Mutating a nanobody against a Streptomyces DUF317 protein

The target is a DUF317 domain-containing protein from Streptomyces, possibly just one domain of it: MTVELSSAGFRTTTERLRLHDWLLGPGQATEVIDAFPAANGDFHFIVDDRADTHIASADGRFYLGHFPAGRPGAEREGWVLAVTGTARTPGYKIVFDPDTPARLVARTVSEVLATAERL

The starting binder is a nanobody of 120 residues: QVQLQESGGGLVQAGGSLRLSCAASGSNVRSIPSDWDRQAPGKQRELVATIIFVDYTDYADSVKGRFTISRDNAKNTVYLQMNSLKPEDTAVYYCNAILISRGEPEGQYWGQGTQVTVSS

Predicted structure:
Amino acid sequence: MTVELSSAGFRTTTERLRLHDWLLGPGQATEVIDAFPAANGDFHFIVDDRADTHIASADGRFYLGHFPAGRPGAEREGWVLAVTGTARTPGYKIVFDPDTPARLVARTVSEVLATAERL
Amino acid sequence: QVQLQESGGGLVQAGGSLRLSCAASGSNVRSIPSDWDRQAPGKQRELVATIIFVDYTDYADSVKGRFTISRDNAKNTVYLQMNSLKPEDTAVYYCNAILISRGEPEGQYWGQGTQVTVSS
């Protein structure tokens, strides 16, 4: 007895990539905000007079900025994620352009927050 | 009564240097992003430089390579070193910061401004 797989119901990786448009759409900035824990004092959320959003951890080691109009000299920088280092481990920065789908930014935030919890 | 206090402005000849300071008054406050803006007469305020932590800086194209923003976290003070000054740098310079705090009002704070005048 031979088990058959329908070619109509099964696609190779190459075939799926040919049909993929790669576009996820912009999403909403609130998807990123929702990746943070509910207000419990761990994070501070501040909107400034440029409508930029600033999120910082209470310990001052994590920062996420949303810059709809970009930063000076870098108008293609829509989101900036930064973590300070220690004497033994360097910090890091991740920059997203304004057209980066919000859910990718949010998943990056979730990964960073989950990693901080894995002691 | 948290305040940002600018200092270091003045009159300088073209090609000269100035260092501006912005000190946050008040205990138990932390400045995470801090900016220097400037406004020349008859022009819109423009963002000149920004710093997030000590390692993450950005600048307006017109000042790149000439201006350096830095911070001293122990003094809760942000600096703008301005080199190779040009007459078009003449403006009132304002610092602003996003302050987080235990017990004090959080948010965006602005200094009063300091005049920089560059003569030709």

The site is a set of target strands and their neighboring loops. The binder's CDR1 lies against the target's His54, Ala56 and Tyr63. CDR2 reaches from Tyr63 and Arg71 to Ala82, Thr84, Tyr92 and Lys93, while CDR3 covers His44, Ile46 and Asp48. Residues are numbered sequentially along each chain, not by an antibody scheme. All structures and binding effects here come from computation, with no experimental measurement. Each variant is made from the best design so far and compared with it.

1. What happens when the binder takes Pro33Asp and Gly107Arg together? Pro33, in CDR1, rests against the target's His54 and Tyr63, and Gly107, in CDR3, only grazes its Ile46. The pair is predicted to destabilize the complex greatly and is dropped. No reliable bound arrangement emerges, so new contacts cannot be described. A charge against aromatic rings could be costly, as could a long side chain in place of glycine, but the two effects cannot be separated.

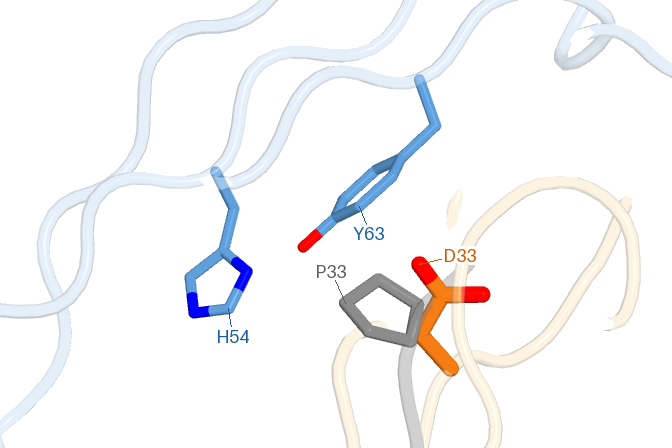
Pro33Asp, laid onto the earlier design's pose near the target's His54 and Tyr63, with the old side chain gray, the new one orange and target residues blue. In every panel, a dashed line is a polar contact in that particular model; the text follows the consensus of the predictions, so the two can differ.

2. How does the binder fare with Phe53Tyr and Ile98Tyr? Phe53, in CDR2, contacts the target's Tyr63, Ala82, Val83 and Thr84, while Ile98, in CDR3, meets its Ile46 and His54. This variant is predicted to impair binding severely and is set aside. Its position on the target is uncertain. Both mutations enlarge a side chain already in contact, so crowding at either place is plausible.

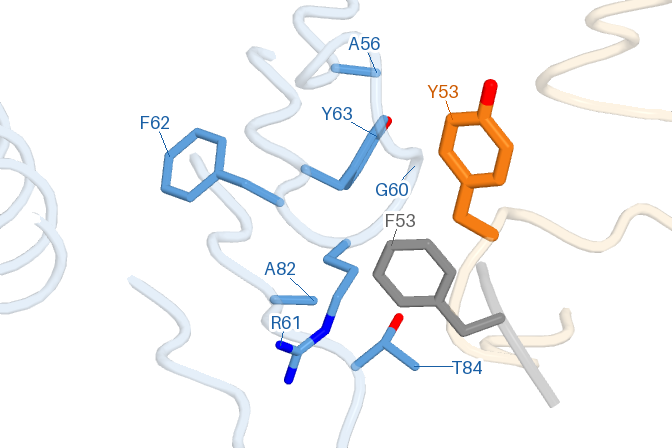
Phe53Tyr, with target residues including Tyr63, Ala82 and Thr84.

3. What comes of Arg30Tyr with Tyr59Met? The binder's Arg30, in CDR1, hydrogen-bonds to the backbone of the target's Ala58 and leans on its Gly60. The binder's Tyr59, in CDR2, just brushes the target's Pro72 and Gly73. Predicted binding is about the same, and neither mutation is kept. Tyr30 retains the Gly60 contact without the hydrogen bond, Met59 stays peripheral, and the binder's Trp110 loses its hydrogen bond to the target's Asp49. These interactions may contribute little, unless opposing effects cancel.

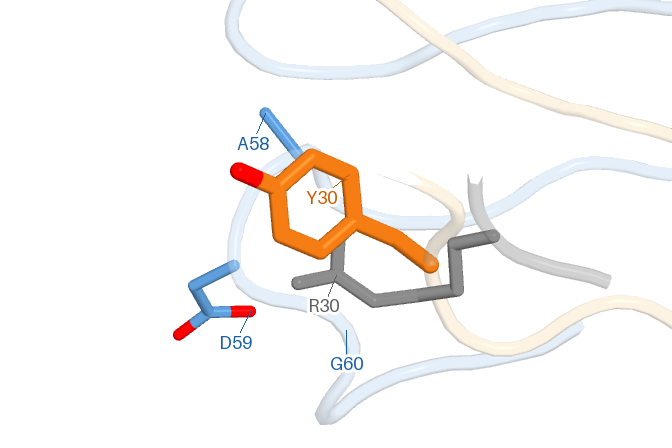
Arg30Tyr beside the target's Ala58, Asp59 and Gly60.

4. What does Phe53Gln do? It puts an amide in place of the binder ring that lies against the target's Tyr63, Ala82, Val83 and Thr84. The predicted stability of the complex is essentially unchanged, so Phe53 stays. Gln53 still touches Ala82 and hydrogen-bonds to Thr84 and to the backbone of the target's Gly60 and Arg61. The binder's Ile52 and Tyr56 also pick up the target's Val80 and Val95, respectively. The new interactions probably offset the lost ring contacts.

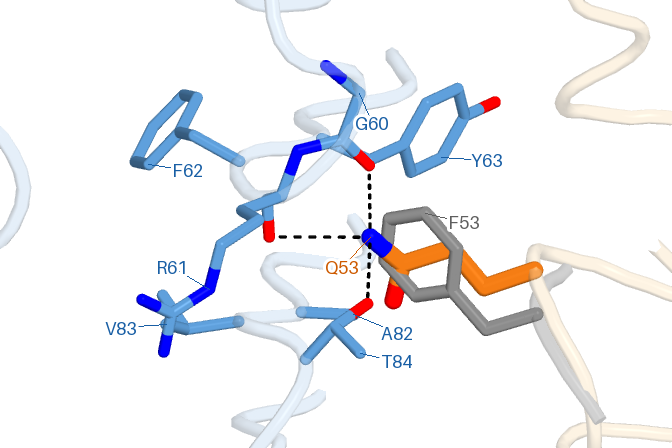
Phe53Gln among target residues including Gly60, Arg61, Ala82 and Thr84.

5. What if the charge at binder position 30 is reversed with Arg30Asp? The arginine touches the target's Gly60 and bonds to its Ala58 backbone. The mutation is predicted to leave binding about where it was, and it is not adopted. Asp30 has no lasting contact with the target, and the binder's Pro33 slips away from the target's His54. With the earlier tyrosine result, this suggests that position 30 carries little of the interface.

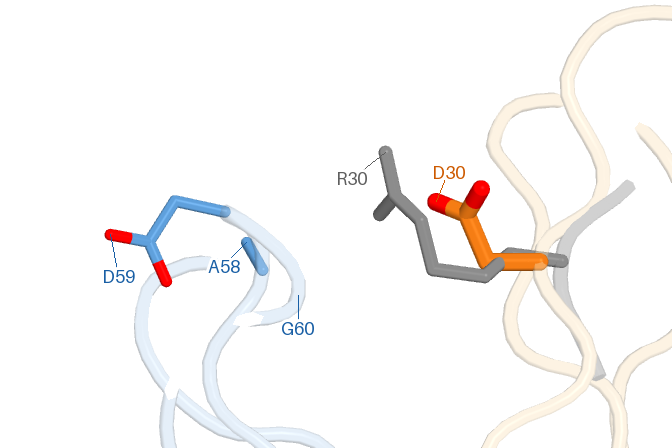
Arg30Asp near the target's loop of Ala58, Asp59 and Gly60.

6. What is the effect of Tyr56Pro? The binder's Tyr56, in CDR2, lies against the target's Ala82, Tyr92 and Lys93 and hydrogen-bonds to the Tyr92 backbone. Proline is predicted to destabilize the complex and is rejected. Of these partners, Pro56 reaches only Lys93. Elsewhere, the binder's Ile32 gains the target's Gly60, and the binder's Arg45 approaches the like-charged target Arg50. The likely cost is the loss of a broad ring over this patch, perhaps compounded by proline's constraint on the backbone.

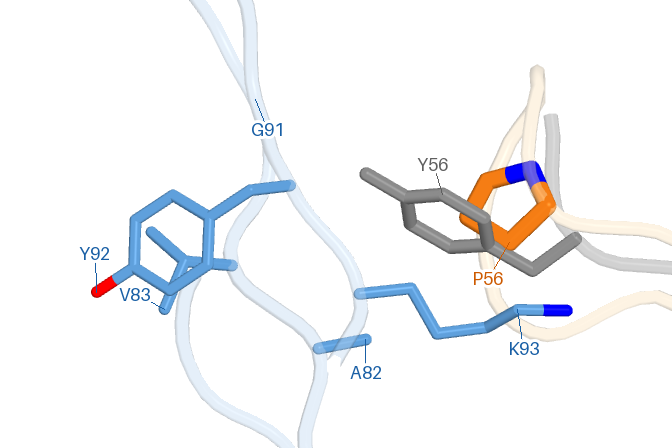
Tyr56Pro facing the target's Ala82, Tyr92 and Lys93.

7. How does Phe53Tyr behave alone? It adds a hydroxyl to the binder ring that contacts the target's Tyr63, Ala82, Val83 and Thr84. It is predicted to impair binding, so phenylalanine remains. Tyr53 keeps Ala82 and Thr84 but loses Tyr63 and Val83, while the binder's Tyr56 gains the target's Arg71. Since glutamine is tolerated, the trouble is probably the longer rigid side chain more than polarity. The loss is smaller than in variant 2, suggesting that Ile98Tyr adds to the damage there.

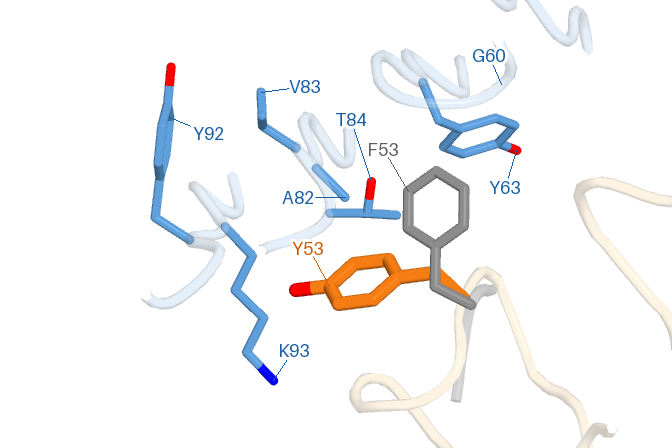
Phe53Tyr, with the target's Tyr63, Ala82, Val83 and Thr84 among the residues drawn.

8. What follows from Leu99Lys? The binder's Leu99, in CDR3, makes only glancing contact with the target's Ile46. The mutation is predicted to destabilize the complex sharply and is discarded. No dependable binding geometry is found, and so slight an original contact does not explain the result. Leucine may instead support the shape of CDR3 in a way that charged lysine cannot.

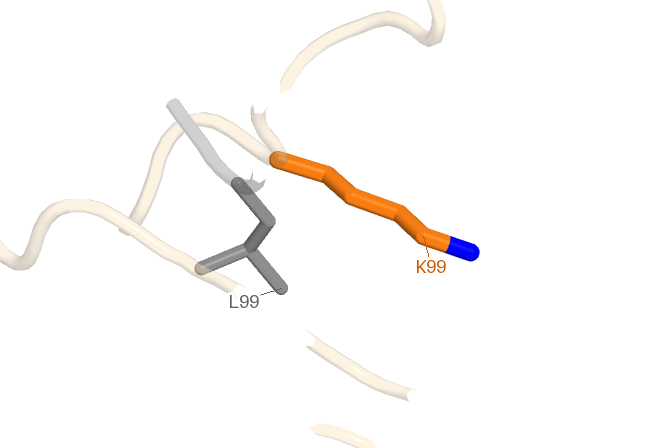
Leu99Lys, with no target residue near enough to be drawn.

9. What about Pro33Tyr together with Tyr56Phe? The binder's Pro33 sits against the target's His54 and Tyr63. Its Tyr56 covers the target's Ala82, Tyr92 and Lys93, with a hydrogen bond to the Tyr92 backbone. The pair is predicted to improve binding, and this becomes the best design so far. Tyr33 keeps proline's partners and extends to the target's Phe67, while Phe56 covers the same patch without the hydrogen bond. The binder's Arg30, Phe53 and Gln108 also gain contacts with the target's Asp59 backbone, Gly60 and Asp49, respectively. Fuller contact among aromatic rings may explain the gain, though neither mutation is tested alone.

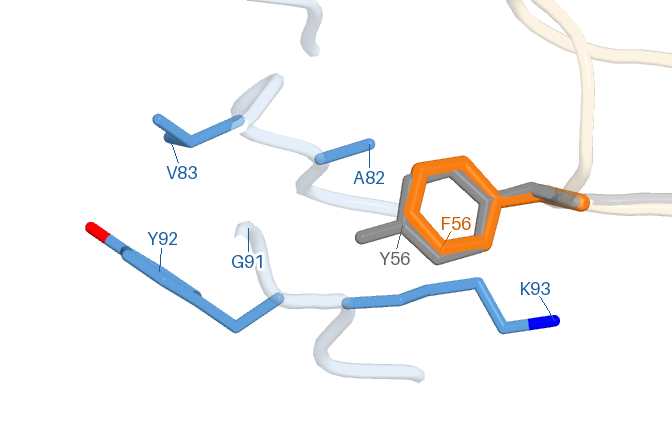
Tyr56Phe against the target's Ala82, Tyr92 and Lys93.

10. Does Ile100Leu change anything? The binder's Ile100, in CDR3, rests on the target's His44. Predicted binding hardly moves, and isoleucine is retained. Leu100 touches the same histidine, although the binder's Arg30 loses its bond to the target's Asp59 backbone. This contact seems indifferent to where the side chain branches.

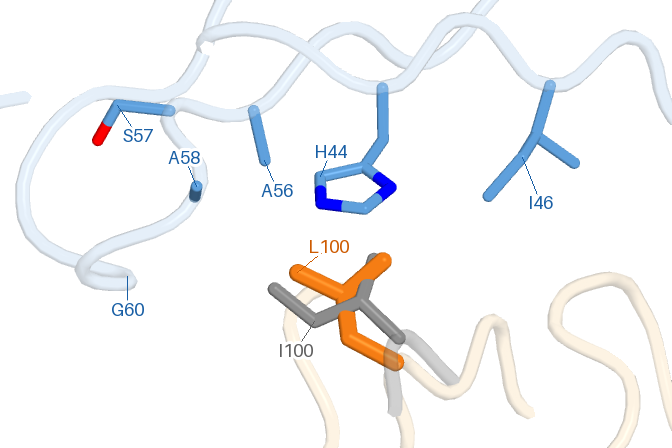
Ile100Leu near the target's His44, Ile46 and Ala58.

11. What does removing a carbon with Ile98Val do? The binder's Ile98 lies against the target's Ile46 and His54. Valine is predicted to stabilize the complex and is carried forward. Val98 keeps both partners, and the binder's Asp58 gains the target's Ala74. Meanwhile the binder's Tyr33, Phe53 and Phe56 lose contact with the target's Tyr63, Gly60 and Tyr92, respectively. The contacts do not readily explain the gain, but a shorter side chain may sit more comfortably here.

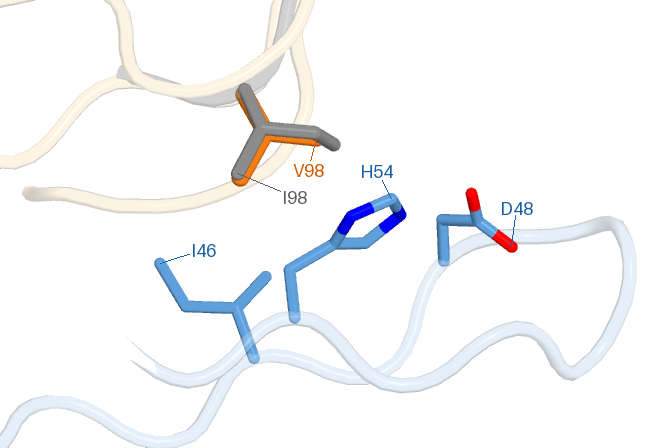
Ile98Val beside the target's Ile46, Asp48 and His54.

12. How does Gly107Tyr turn out? The binder's Gly107, which has no side chain, only skims the target's Ile46. The mutation is predicted to impair binding, and glycine stays. Tyr107 does settle against Ile46, but the neighboring binder Glu106 loses its hydrogen bond and other contact with the target's His44. The binder's Ile52 also leaves the target's Val80. The ring may displace CDR3, or the loop may need glycine's backbone freedom.

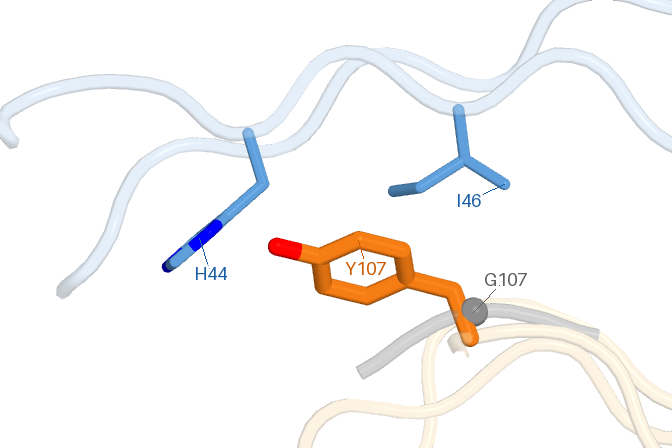
Gly107Tyr next to the target's His44 and Ile46.

13. What happens with Phe53Leu? In the best design so far, the binder's Phe53 touches the target's Arg61, Phe62, Tyr63, Ala82 and Thr84. The variant is predicted to improve binding and takes over as the best design so far. Leu53 keeps Tyr63, Ala82 and Thr84. The binder's Tyr33 now meets the target's Tyr63 and Arg71, and its Phe56 meets the target's Val83. In exchange, the binder's Ile52, Asp58 and Gln108 give up interactions with the target's Val80, Ala74 and Asp49, respectively. Leucine probably preserves the nonpolar contact that glutamine partly gives up, while leaving its neighbors more room than either ring does.

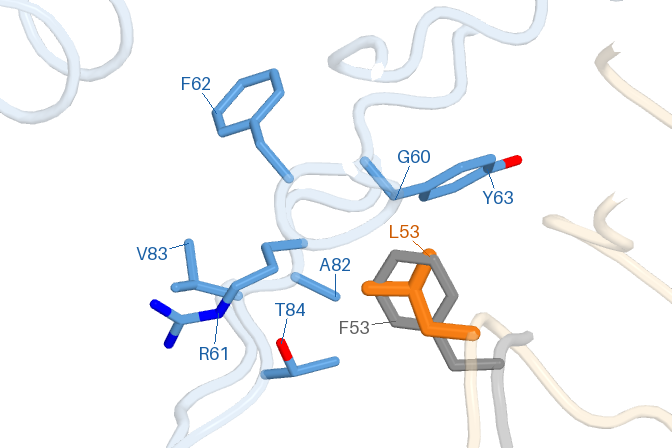
Phe53Leu among target residues including Tyr63, Ala82 and Thr84.

14. What is the result of Ile52Trp? The binder's Ile52, in CDR2, contacts the target's Tyr63. Tryptophan is predicted to destabilize the complex greatly and is not kept. Trp52 spreads over the target's Tyr63, Phe67, Arg71 and Val80. However, the binder's Leu53 trades the target's Ala82 and Thr84 for Gly60, and its Phe56 loses the target's Val83. The bulky ring seems to make its own contacts by pushing the rest of CDR2 out of place.

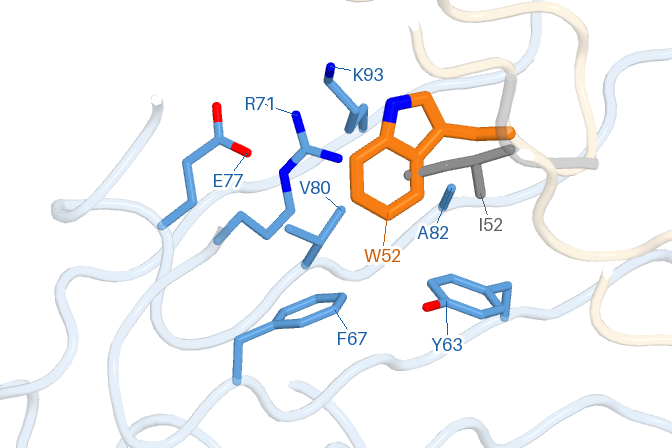
Ile52Trp with target residues including Tyr63, Phe67, Arg71 and Val80.

15. How do Val98Leu and Gly107Ser act together? The binder's Val98 touches the target's Ile46 and His54, and its Gly107 sits at the fringe of Ile46. The pair is predicted to impair binding and is left behind. Leu98 has the same partners as valine and Ser107 remains marginal, but the binder's Thr50 loses a hydrogen bond to the target's Arg71. Either mutation could be responsible, since earlier variants also favor the smaller residue at each position.

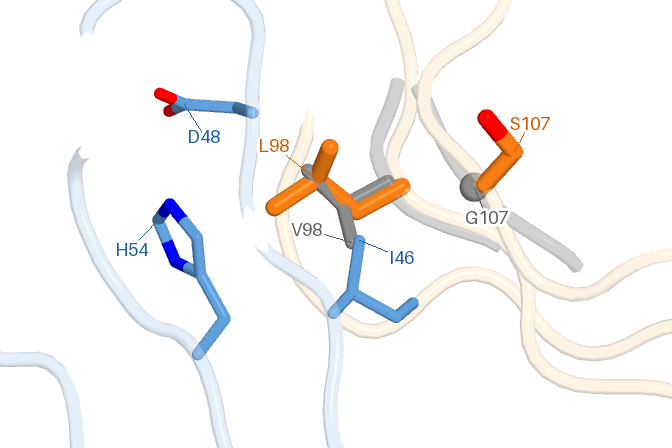
Val98Leu and Gly107Ser near the target's Ile46, Asp48 and His54.

16. Does Ile100Val make a difference? The binder's Ile100 now contacts the target's His44 and Ala58. The complex is predicted to be about as stable as before, so the mutation is not taken up. Val100 keeps His44 and exchanges Ala58 for the target's Ile46. The binder's Arg30 leaves the target's Gly60 to bond with the Ser57 and Ala58 backbone, and its Ile32 gains the target's His54. As with leucine, a modest nonpolar side chain seems sufficient.

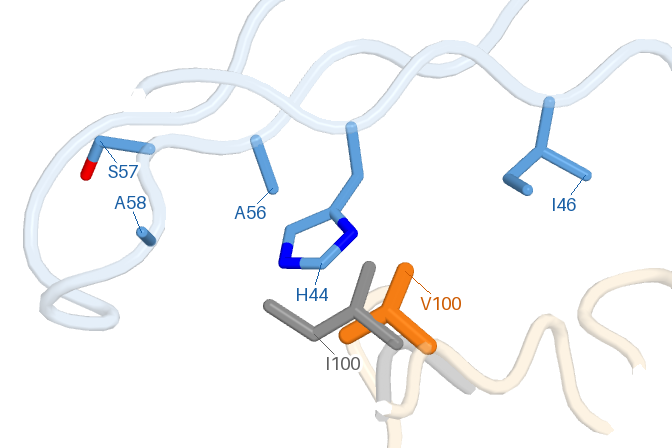
Ile100Val beside the target's His44, Ile46 and Ala58.

The best design overall is variant 13, which carries Pro33Tyr, Phe53Leu, Tyr56Phe and Ile98Val. It is predicted to bind far better than the starting nanobody, with a confidently modelled interface.

Its sequence is: QVQLQESGGGLVQAGGSLRLSCAASGSNVRSIYSDWDRQAPGKQRELVATIILVDFTDYADSVKGRFTISRDNAKNTVYLQMNSLKPEDTAVYYCNAVLISRGEPEGQYWGQGTQVTVSS

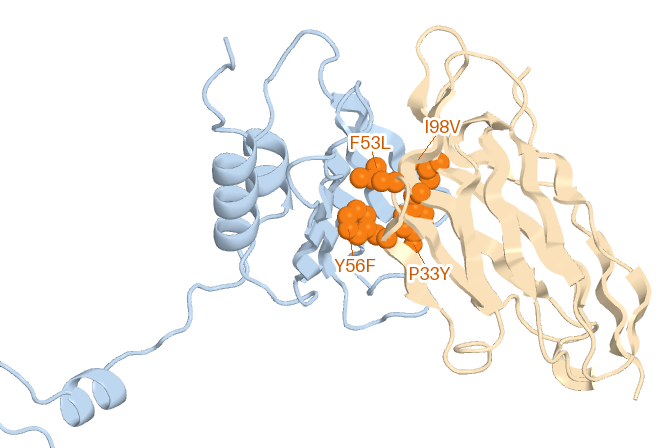
The whole final complex, with the target pale blue, the binder pale orange and the side chains that differ from the start as orange spheres.

What does this target want from a binder? The predictions favor nonpolar and aromatic side chains sized to fit its strands. Binder position 33 suits tyrosine against the target's His54, Tyr63, Phe67 and Arg71, and position 56 suits phenylalanine over Ala82, Val83, Tyr92 and Lys93, though these two are favored only as a pair. Compact aliphatic residues do best at binder positions 52, 53 and 98: isoleucine on the target's Tyr63, leucine on Tyr63, Ala82 and Thr84, and valine on Ile46 and His54.

Around this core, the binder's Thr50 and Asp58 engage the target's Arg71, Glu106 bonds to its His44, and Gln108 and Trp110 bond to its Asp49, although none of these binder residues is itself mutated. Binder position 30 tolerates quite different side chains, and position 100 accepts isoleucine, leucine or valine. The predictions favor keeping the binder's Leu99 and Gly107 despite their faint contacts, and avoiding tryptophan at 52, tyrosine at 53, proline at 56 and probably anything larger than valine at 98. Extra bulk that adds contacts while dislodging its neighbors is predicted to weaken binding.